Fitting a nanobody to a putative thioesterase

The surface this nanobody covers on its target, a putative thioesterase from Lacipirellulaceae, is made of helices, adjoining loops and a short stretch of strand. All structures and outcomes here are computed, with no confirmation by experiment.

Target sequence: MPETTTQTARAALLTDLERLIRAEIPVTEHMDVRVQRRDATGLWVAMPLAPNRNPHATAFAGSLNTLCTVAGWGMTYLLMQEYGLAGTIVIRRSSIKYHEPIETTTVAARCRVVAEVDRSHFVEMLTEKGQAKLDHFVEITGQSEDRPAVLFAGSYVVTAASQG

Starting nanobody: EVQLVESGGGVVQPGGSLRLSCAASGFTSSINVMYWYRQAAGIERELIARIALQAPPEYVDSVKGRFTISRDNSENTMYLQMNSLRAEDTGLYYCAAQGVNFFTSRVYLYWGQGTLVTVSS

Folding the sequences together gives this model.
Amino acid sequence: MPETTTQTARAALLTDLERLIRAEIPVTEHMDVRVQRRDATGLWVAMPLAPNRNPHATAFAGSLNTLCTVAGWGMTYLLMQEYGLAGTIVIRRSSIKYHEPIETTTVAARCRVVAEVDRSHFVEMLTEKGQAKLDHFVEITGQSEDRPAVLFAGSYVVTAASQG
Amino acid sequence: EVQLVESGGGVVQPGGSLRLSCAASGFTSSINVMYWYRQAAGIERELIARIALQAPPEYVDSVKGRFTISRDNSENTMYLQMNSLRAEDTGLYYCAAQGVNFFTSRVYLYWGQGTLVTVSS
């Protein structure tokens, strides 16, 4: 299978994801959240600093949390679409650490790739039991790409759609 | 607006081959799963092959090893290569595409009108 054909299909999924997020989670439209790309390191989502600033002209912690939450939701959505699965995705719990302020004009979050064993287990549990959990880890890069300014861990639960 | 159009059906002798095509148009979002179904006279429509973007294709046992489903995602076109055809493969072949409405959590199938495959000597 040509690599460009697979990349085109994955790019269309990203366009669909961005549209879905902004339509269904109205605050993300006000934050101007965009789906940037999916590459070997993960799923990249971003927002501009300006509408997401705190009084000190750095990124608002609530917007940072929302951006990370959406990144994990998006990675789950992409996995489901790629395996032809349908269901309701809900975050069950999360933790977030803010290590340094973010002052860049664009704030980008990266949801790490999901290991093949975890993808396989998720698909198996969703298909066989109708419900499955998937953990996601999201980083926001600070002034240096060598250290993250924000570290996020989220546990997402999917309940399968009951028809088909 | 949404349209699935099958082609490639016809009359073929046992042991012969056919290649079916399904062209999809009018979708406003990505199609994540496509299917081939068939319906013989007097029998319920049967799922025979399924293809998603990443998962290996799946087949019903009666066609494994003889049929190959493939997909050209850049053109939203799906194919079914049918080899070693048998009389019992005779029927109307339908392509279908899955749409998911994440607002209502509903799964929809869009259907083509079918293409006839007749296997007879």
């Amino acid at each position: 299978m040509p690599e460009t054909t697979t990349q085109t299909a994955r790019a269309a999924l990203l366009t669909d994801l961005e549209r879905l997020i902004r339509a269904e989670i109205p605050v993300t439209e006000h934050m101007d959240v965009r789906v940037q790309r999916r590459d070997a390191t993960g799923l990249w989502v971003a927002m501009p600093l300006a509408p997401n600033r705190n009084p000190h002209a750095t990124a608002f912690a609530g917007s940072l949390n929302t951006l990370c939450t959406v990144a994990g939701w998006g990675m789950t959505y992409l996995l489901m679409q790629e395996y032809g699965l349908a269901g309701t995705i809900v975050i069950r719990r999360s933790s977030i650490k803010y290590h340094e302020p973010i002052e860049t004009t664009t704030v980008a979050a990266r949801c790490r790739v999901v290991a093949e064993v975890d993808r396989s287990h998720f698909v198996e549990m969703l298909t066989e039991k109708g419900q499955a959990k998937l953990d996601h880890f999201v980083e926001i890069t600070g002034q240096s790409e060598d250290r993250p300014a924000v570290l996020f861990a989220g546990s997402y639960v999917v309940t399968a759609a009951s028809q088909g | 607006e949404v349209q699935l159009v099958e082609s490639g059906g016809g009359v073929v002798q046992p042991g012969g081959s056919l290649r079916l095509s399904c062209a999809a148009s009018g979708f406003t979002s990505s199609i994540n799963v496509m299917y081939w179904y068939r319906q013989a006279a007097g029998i319920e429509r049967e799922l025979i092959a399924r293809i998603a973007l990443q998962a290996p294709p799946e087949y019903v046992d009666s066609v494994k090893g003889r049929f190959t489903i493939s997909r050209d995602n850049s053109e939203n076109t799906m194919y079914l290569q049918m080899n070693s055809l048998r009389a019992e493969d005779t029927g109307l072949y339908y392509c279908a595409a899955q749409g998911v409405n994440f607002f209502t959590s509903r799964v929809y199938l869009y259907w083509g009108q079918g293409t006839l495959v007749t296997v007879s000597s």

Numbering is sequential along each chain and follows no antibody scheme. Each step makes replacements in the parent, the best nanobody so far.

Step 1. In CDR1, N32 hydrogen-bonds to target Q81 and rests against Q81 and G84. What does N32H do? Result: It is predicted to diminish binding sharply, and the variant cannot be placed reliably on the target. The ring may be too bulky for this spot.

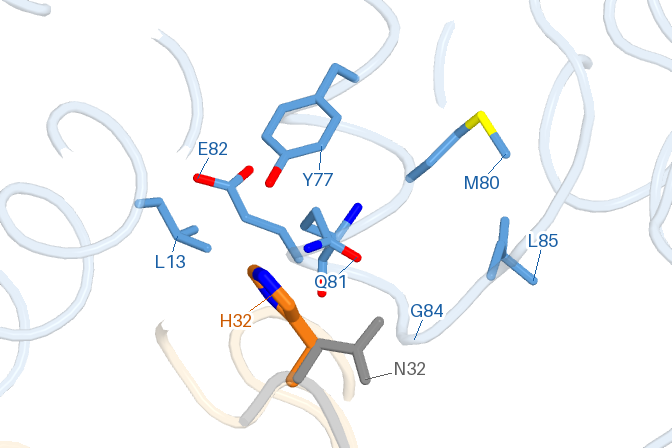
N32H overlaid on the parent's pose near target Q81 and G84, with the old side chain gray, the new one orange and target residues blue. Dashes in these pictures mark polar contacts in a single prediction; some don't hold up in repeat predictions, and the text doesn't count them.

Step 2. In CDR2, Q54 touches target E82 and Y83 and shares a backbone hydrogen bond with E82. How does Q54L fare? Result: The modelled interface improves, and this becomes the parent. Leucine keeps the bond and packing with E82, while binder V107 gains a backbone bond to target G164. The glutamine amide seems dispensable, as the bond here uses the main chain.

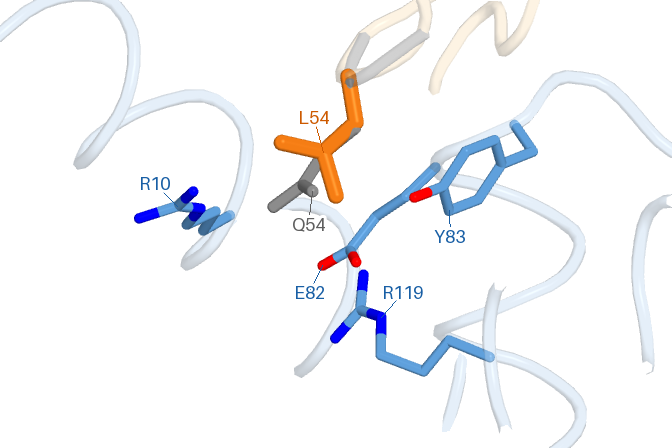
Q54L beside target E82 and Y83.

Step 3. Binder N32 bonds to target Q81, and V100 in CDR3 lies against target A86. What follows from N32P+V100A? Result: The modelled interface deteriorates. Proline touches Q81 without the hydrogen bond, alanine makes no lasting contact, and bonds shift in CDR2 and CDR3. Either replacement could be responsible.

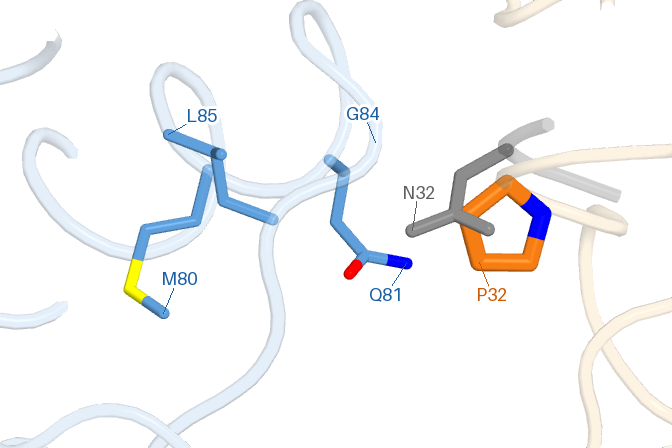
N32P beside target Q81 and G84.

Step 4. In CDR1, S30 hydrogen-bonds to target D16, while F102 in CDR3 sits against target Y77, M80 and Q81. What about S30L+F102V? Result: Predicted binding diminishes greatly, with no dependable pose. Losing the hydroxyl, the broad aromatic ring or both may explain it.

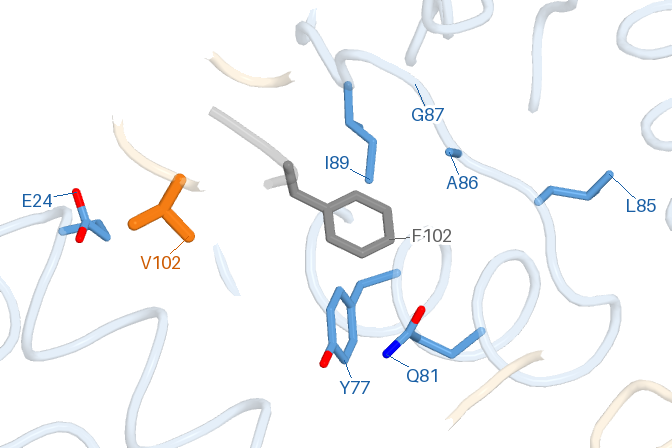
F102V overlaid on the parent's pose near target Y77, Q81 and I89.

Step 5. With binder S30 bonded to target D16 and binder V100 touching target A86, what does S30I+V100I bring? Result: The modelled interface deteriorates severely, and the nanobody's placement is uncertain. Serine again gives way to a larger, nonpolar residue beside an acid, a plausible cause, though V100I may contribute.

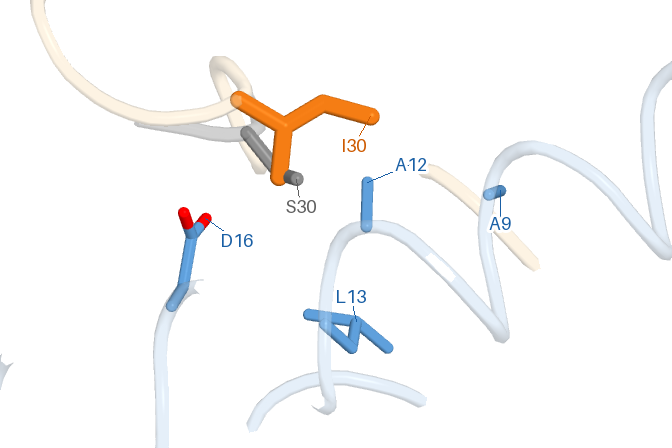
S30I near target L13 and D16.

Step 6. In CDR2, R50 hydrogen-bonds to the backbone of target Y83 and G84. What is the effect of R50L? Result: It is predicted to diminish binding. L50 has no stable contact, and binder L53 lets go of target E82 as binder A55 bonds to it. Leucine probably cannot stand in for a long side chain that donates hydrogen bonds.

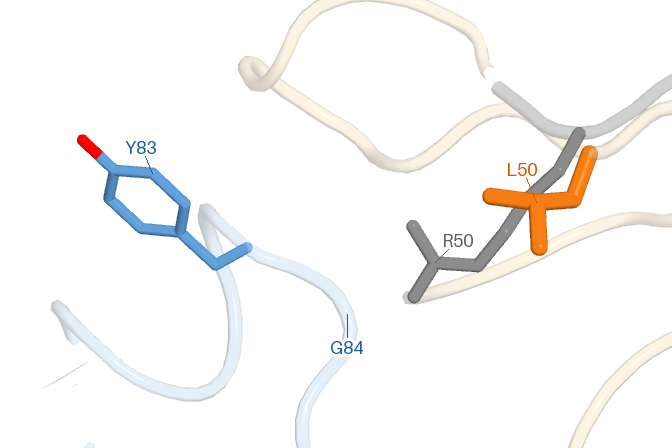
R50L near target Y83 and G84.

Step 7. In CDR3, Q98 bonds to the backbone of target G84, and F102 meets target Y77, M80 and Q81. How does Q98R+F102Y turn out? Result: The pair is predicted to boost binding and is carried forward. Arginine keeps the G84 bond. Tyrosine adds packing with target W73, A86 and I89 and bonds to the backbones of L85 and I89. Elsewhere, binder L53 and N73 gain contacts near the target's N-terminus, while binder S30, N32 and R50 lose some hydrogen bonding. Closer seating of CDR3 may be the reason, but neither replacement can be credited alone.

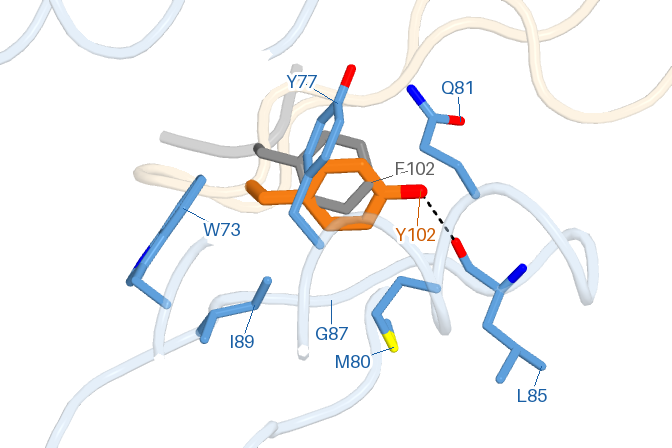
F102Y among target W73, Y77, M80, L85 and I89.

Step 8. In CDR3, F103 nestles against target L20, E24, I25 and W73. What happens with F103S? Result: Predicted binding diminishes steeply, and no trustworthy pose emerges. Serine is probably too small and polar to cover this largely hydrophobic patch.

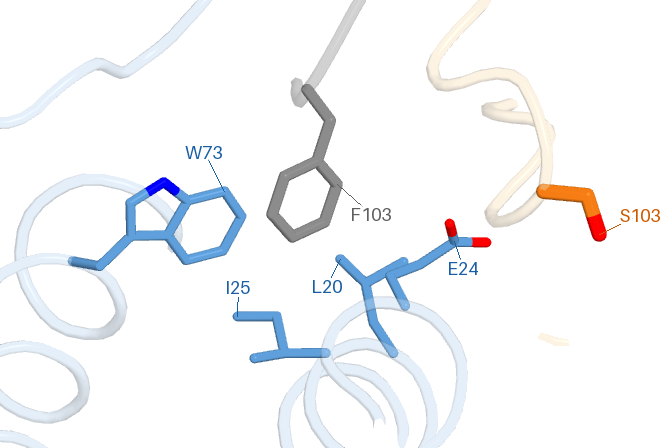
F103S overlaid on the parent's pose by target L20, E24, I25 and W73.

Step 9. Binder R98 bonds to target G84, and binder Y102 packs around target Y77 and bonds to L85 and I89. What comes of R98W+Y102F? Result: The modelled interface deteriorates greatly, leaving the pose unresolved. Earlier parents accommodate F102, so suspicion falls on the bulky tryptophan, although it is not tested alone.

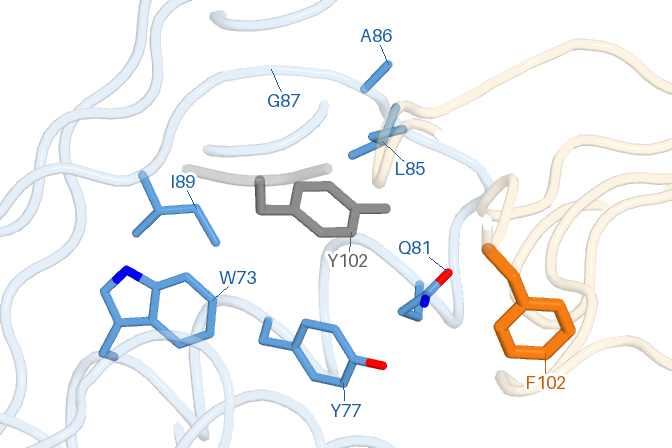
Y102F overlaid on the parent's pose near target Y77, L85 and I89.

Step 10. Binder S30 bonds to target D16, and binder F103 covers target L20, E24, I25 and W73. What does S30G+F103Y do? Result: It is predicted to diminish binding drastically, with no reliable placement. Glycine removes a bonding hydroxyl, while tyrosine may push one into nonpolar surroundings. Their effects cannot be separated.

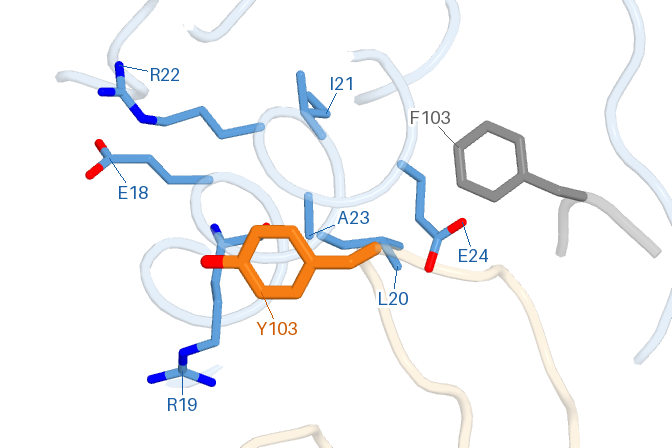
F103Y overlaid on the parent's pose near target L20 and E24.

Step 11. Binder Y102 bonds to target L85 and I89, while S105 in CDR3 touches target G87, T88 and A161 and bonds to T88. How does Y102F+S105G fare? Result: The modelled interface improves, giving a new parent. Phenylalanine loses the L85 bond and the contact with target A86, but keeps its other packing and the I89 bond. G105 and neighboring T104 bond to T88 through their backbones. Glycine may let the loop settle against the strand, and the tyrosine hydroxyl appears unnecessary here.

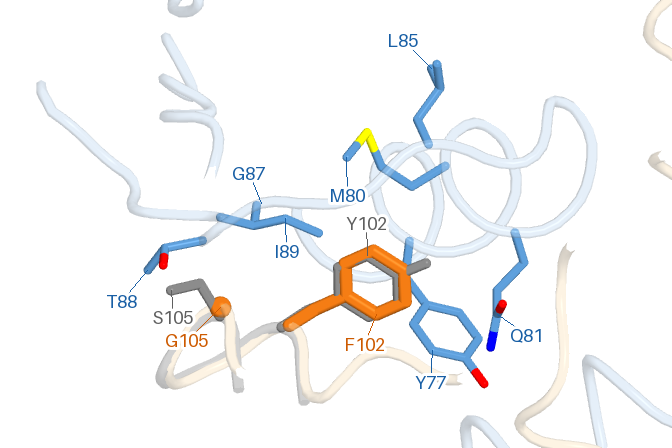
Y102F+S105G near target Y77, M80, T88 and I89.

Step 12. In CDR2, E58 has no lasting target contact, while the backbone of binder G105 bonds to target T88. What about E58K+G105S? Result: Predicted binding diminishes. Lysine likewise finds no steady partner. Serine keeps the backbone bond and touches target T88 and A161, but binder T104 loses its T88 bond, which may account for the decline.

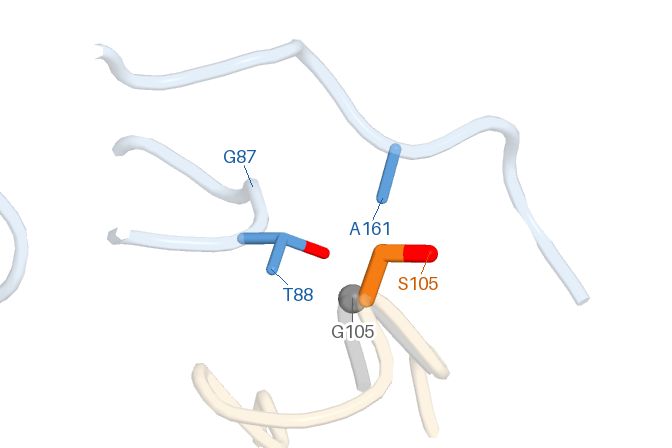
G105S beside target G87, T88 and A161.

Step 13. In CDR2, A55 leans on target Y83, and binder G105 bonds to target T88. What follows from A55P+G105S? Result: The modelled interface deteriorates sharply. Proline loses the Y83 contact, and although serine adds bonds to T88, binder T104 again loses its own. The fall exceeds that in step 12, suggesting an added cost from proline's rigid backbone.

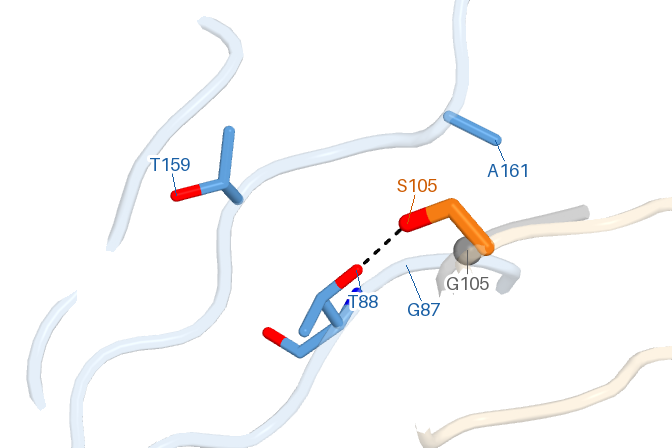
G105S near target T88, T159 and A161.

Step 14. Binder S30 now only grazes target Q81, while binder N32 meets target Q81 and G84 and bonds to the L85 backbone. What does S30Y+N32Y bring? Result: The pair is predicted to diminish binding greatly, and the pose becomes uncertain. The large rings may crowd CDR1 against the target.

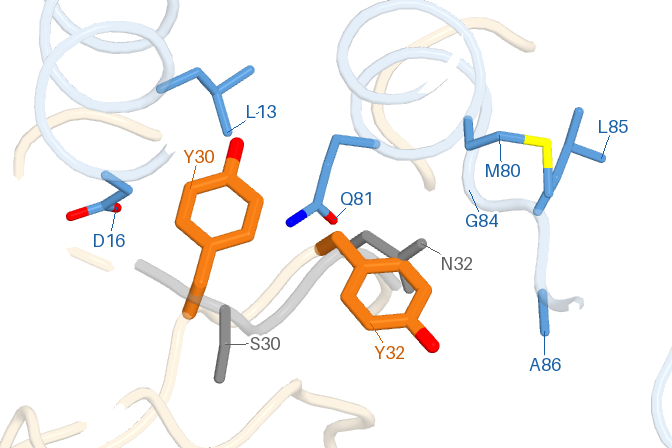
S30Y+N32Y overlaid on the parent's pose near target D16, Q81, G84 and L85.

Step 15. Binder E58 makes no steady contact with the target. What does E58K do alone? Result: The modelled interface is essentially unchanged, and the parent stays. Lysine also stays unengaged, which points to G105S as the cause of the decline in step 12.

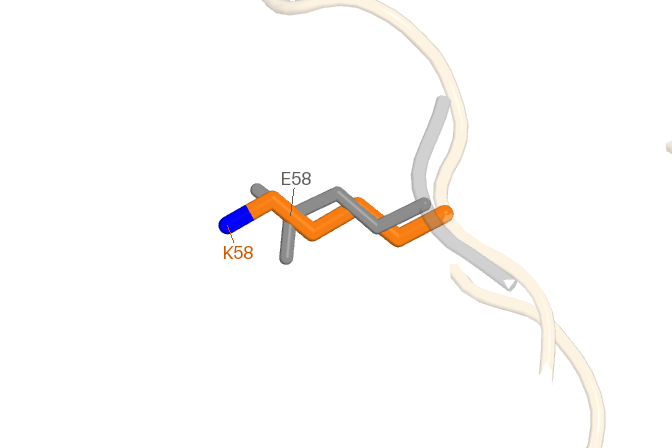
E58K, with no target residue near enough to be drawn.

The best design overall comes from step 11 and carries Q54L+Q98R+S105G, with position 102 back to phenylalanine. Its interface is modelled with confidence, and its predicted binding is far better than the starting nanobody's.

Final nanobody: EVQLVESGGGVVQPGGSLRLSCAASGFTSSINVMYWYRQAAGIERELIARIALLAPPEYVDSVKGRFTISRDNSENTMYLQMNSLRAEDTGLYYCAARGVNFFTGRVYLYWGQGTLVTVSS

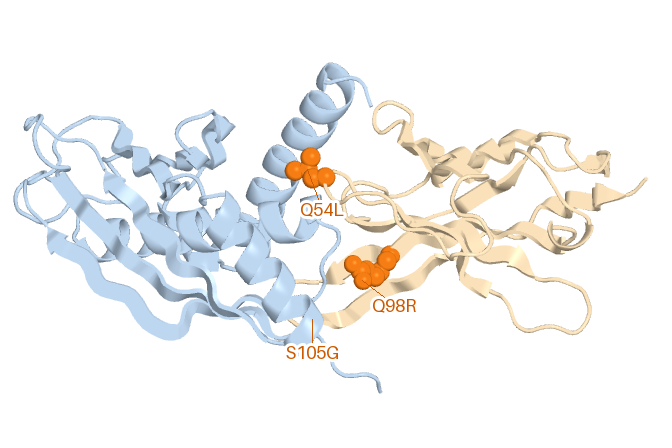
The final complex, with the target pale blue, the nanobody pale orange and the side chains that differ from the start as orange spheres.

What does this target want from a binder? The predictions favor aromatic rings in CDR3: phenylalanine or tyrosine at 102 against target W73, Y77, M80 and I89, and phenylalanine at 103 over target L20, I25 and W73. They prefer glycine to serine at binder position 105, apparently so that the loop's backbone can bond to target T88.

Around target G84 and L85, they favor side chains that hydrogen-bond to the backbone, supplied by binder N32, R50 and R98, though arginine's benefit at 98 is never isolated. Beside target E82 and Y83, they favor leucine at binder position 54 and retain alanine at 55. Position 58 accepts either charge.

The predictions argue against the binder replacements N32H, R50L and F103S. Proline at 32 or 55, tyrosine at 32 or 103, tryptophan at 98, valine at 102 and replacements of S30 or V100 also look unfavorable, but that evidence comes only from paired replacements.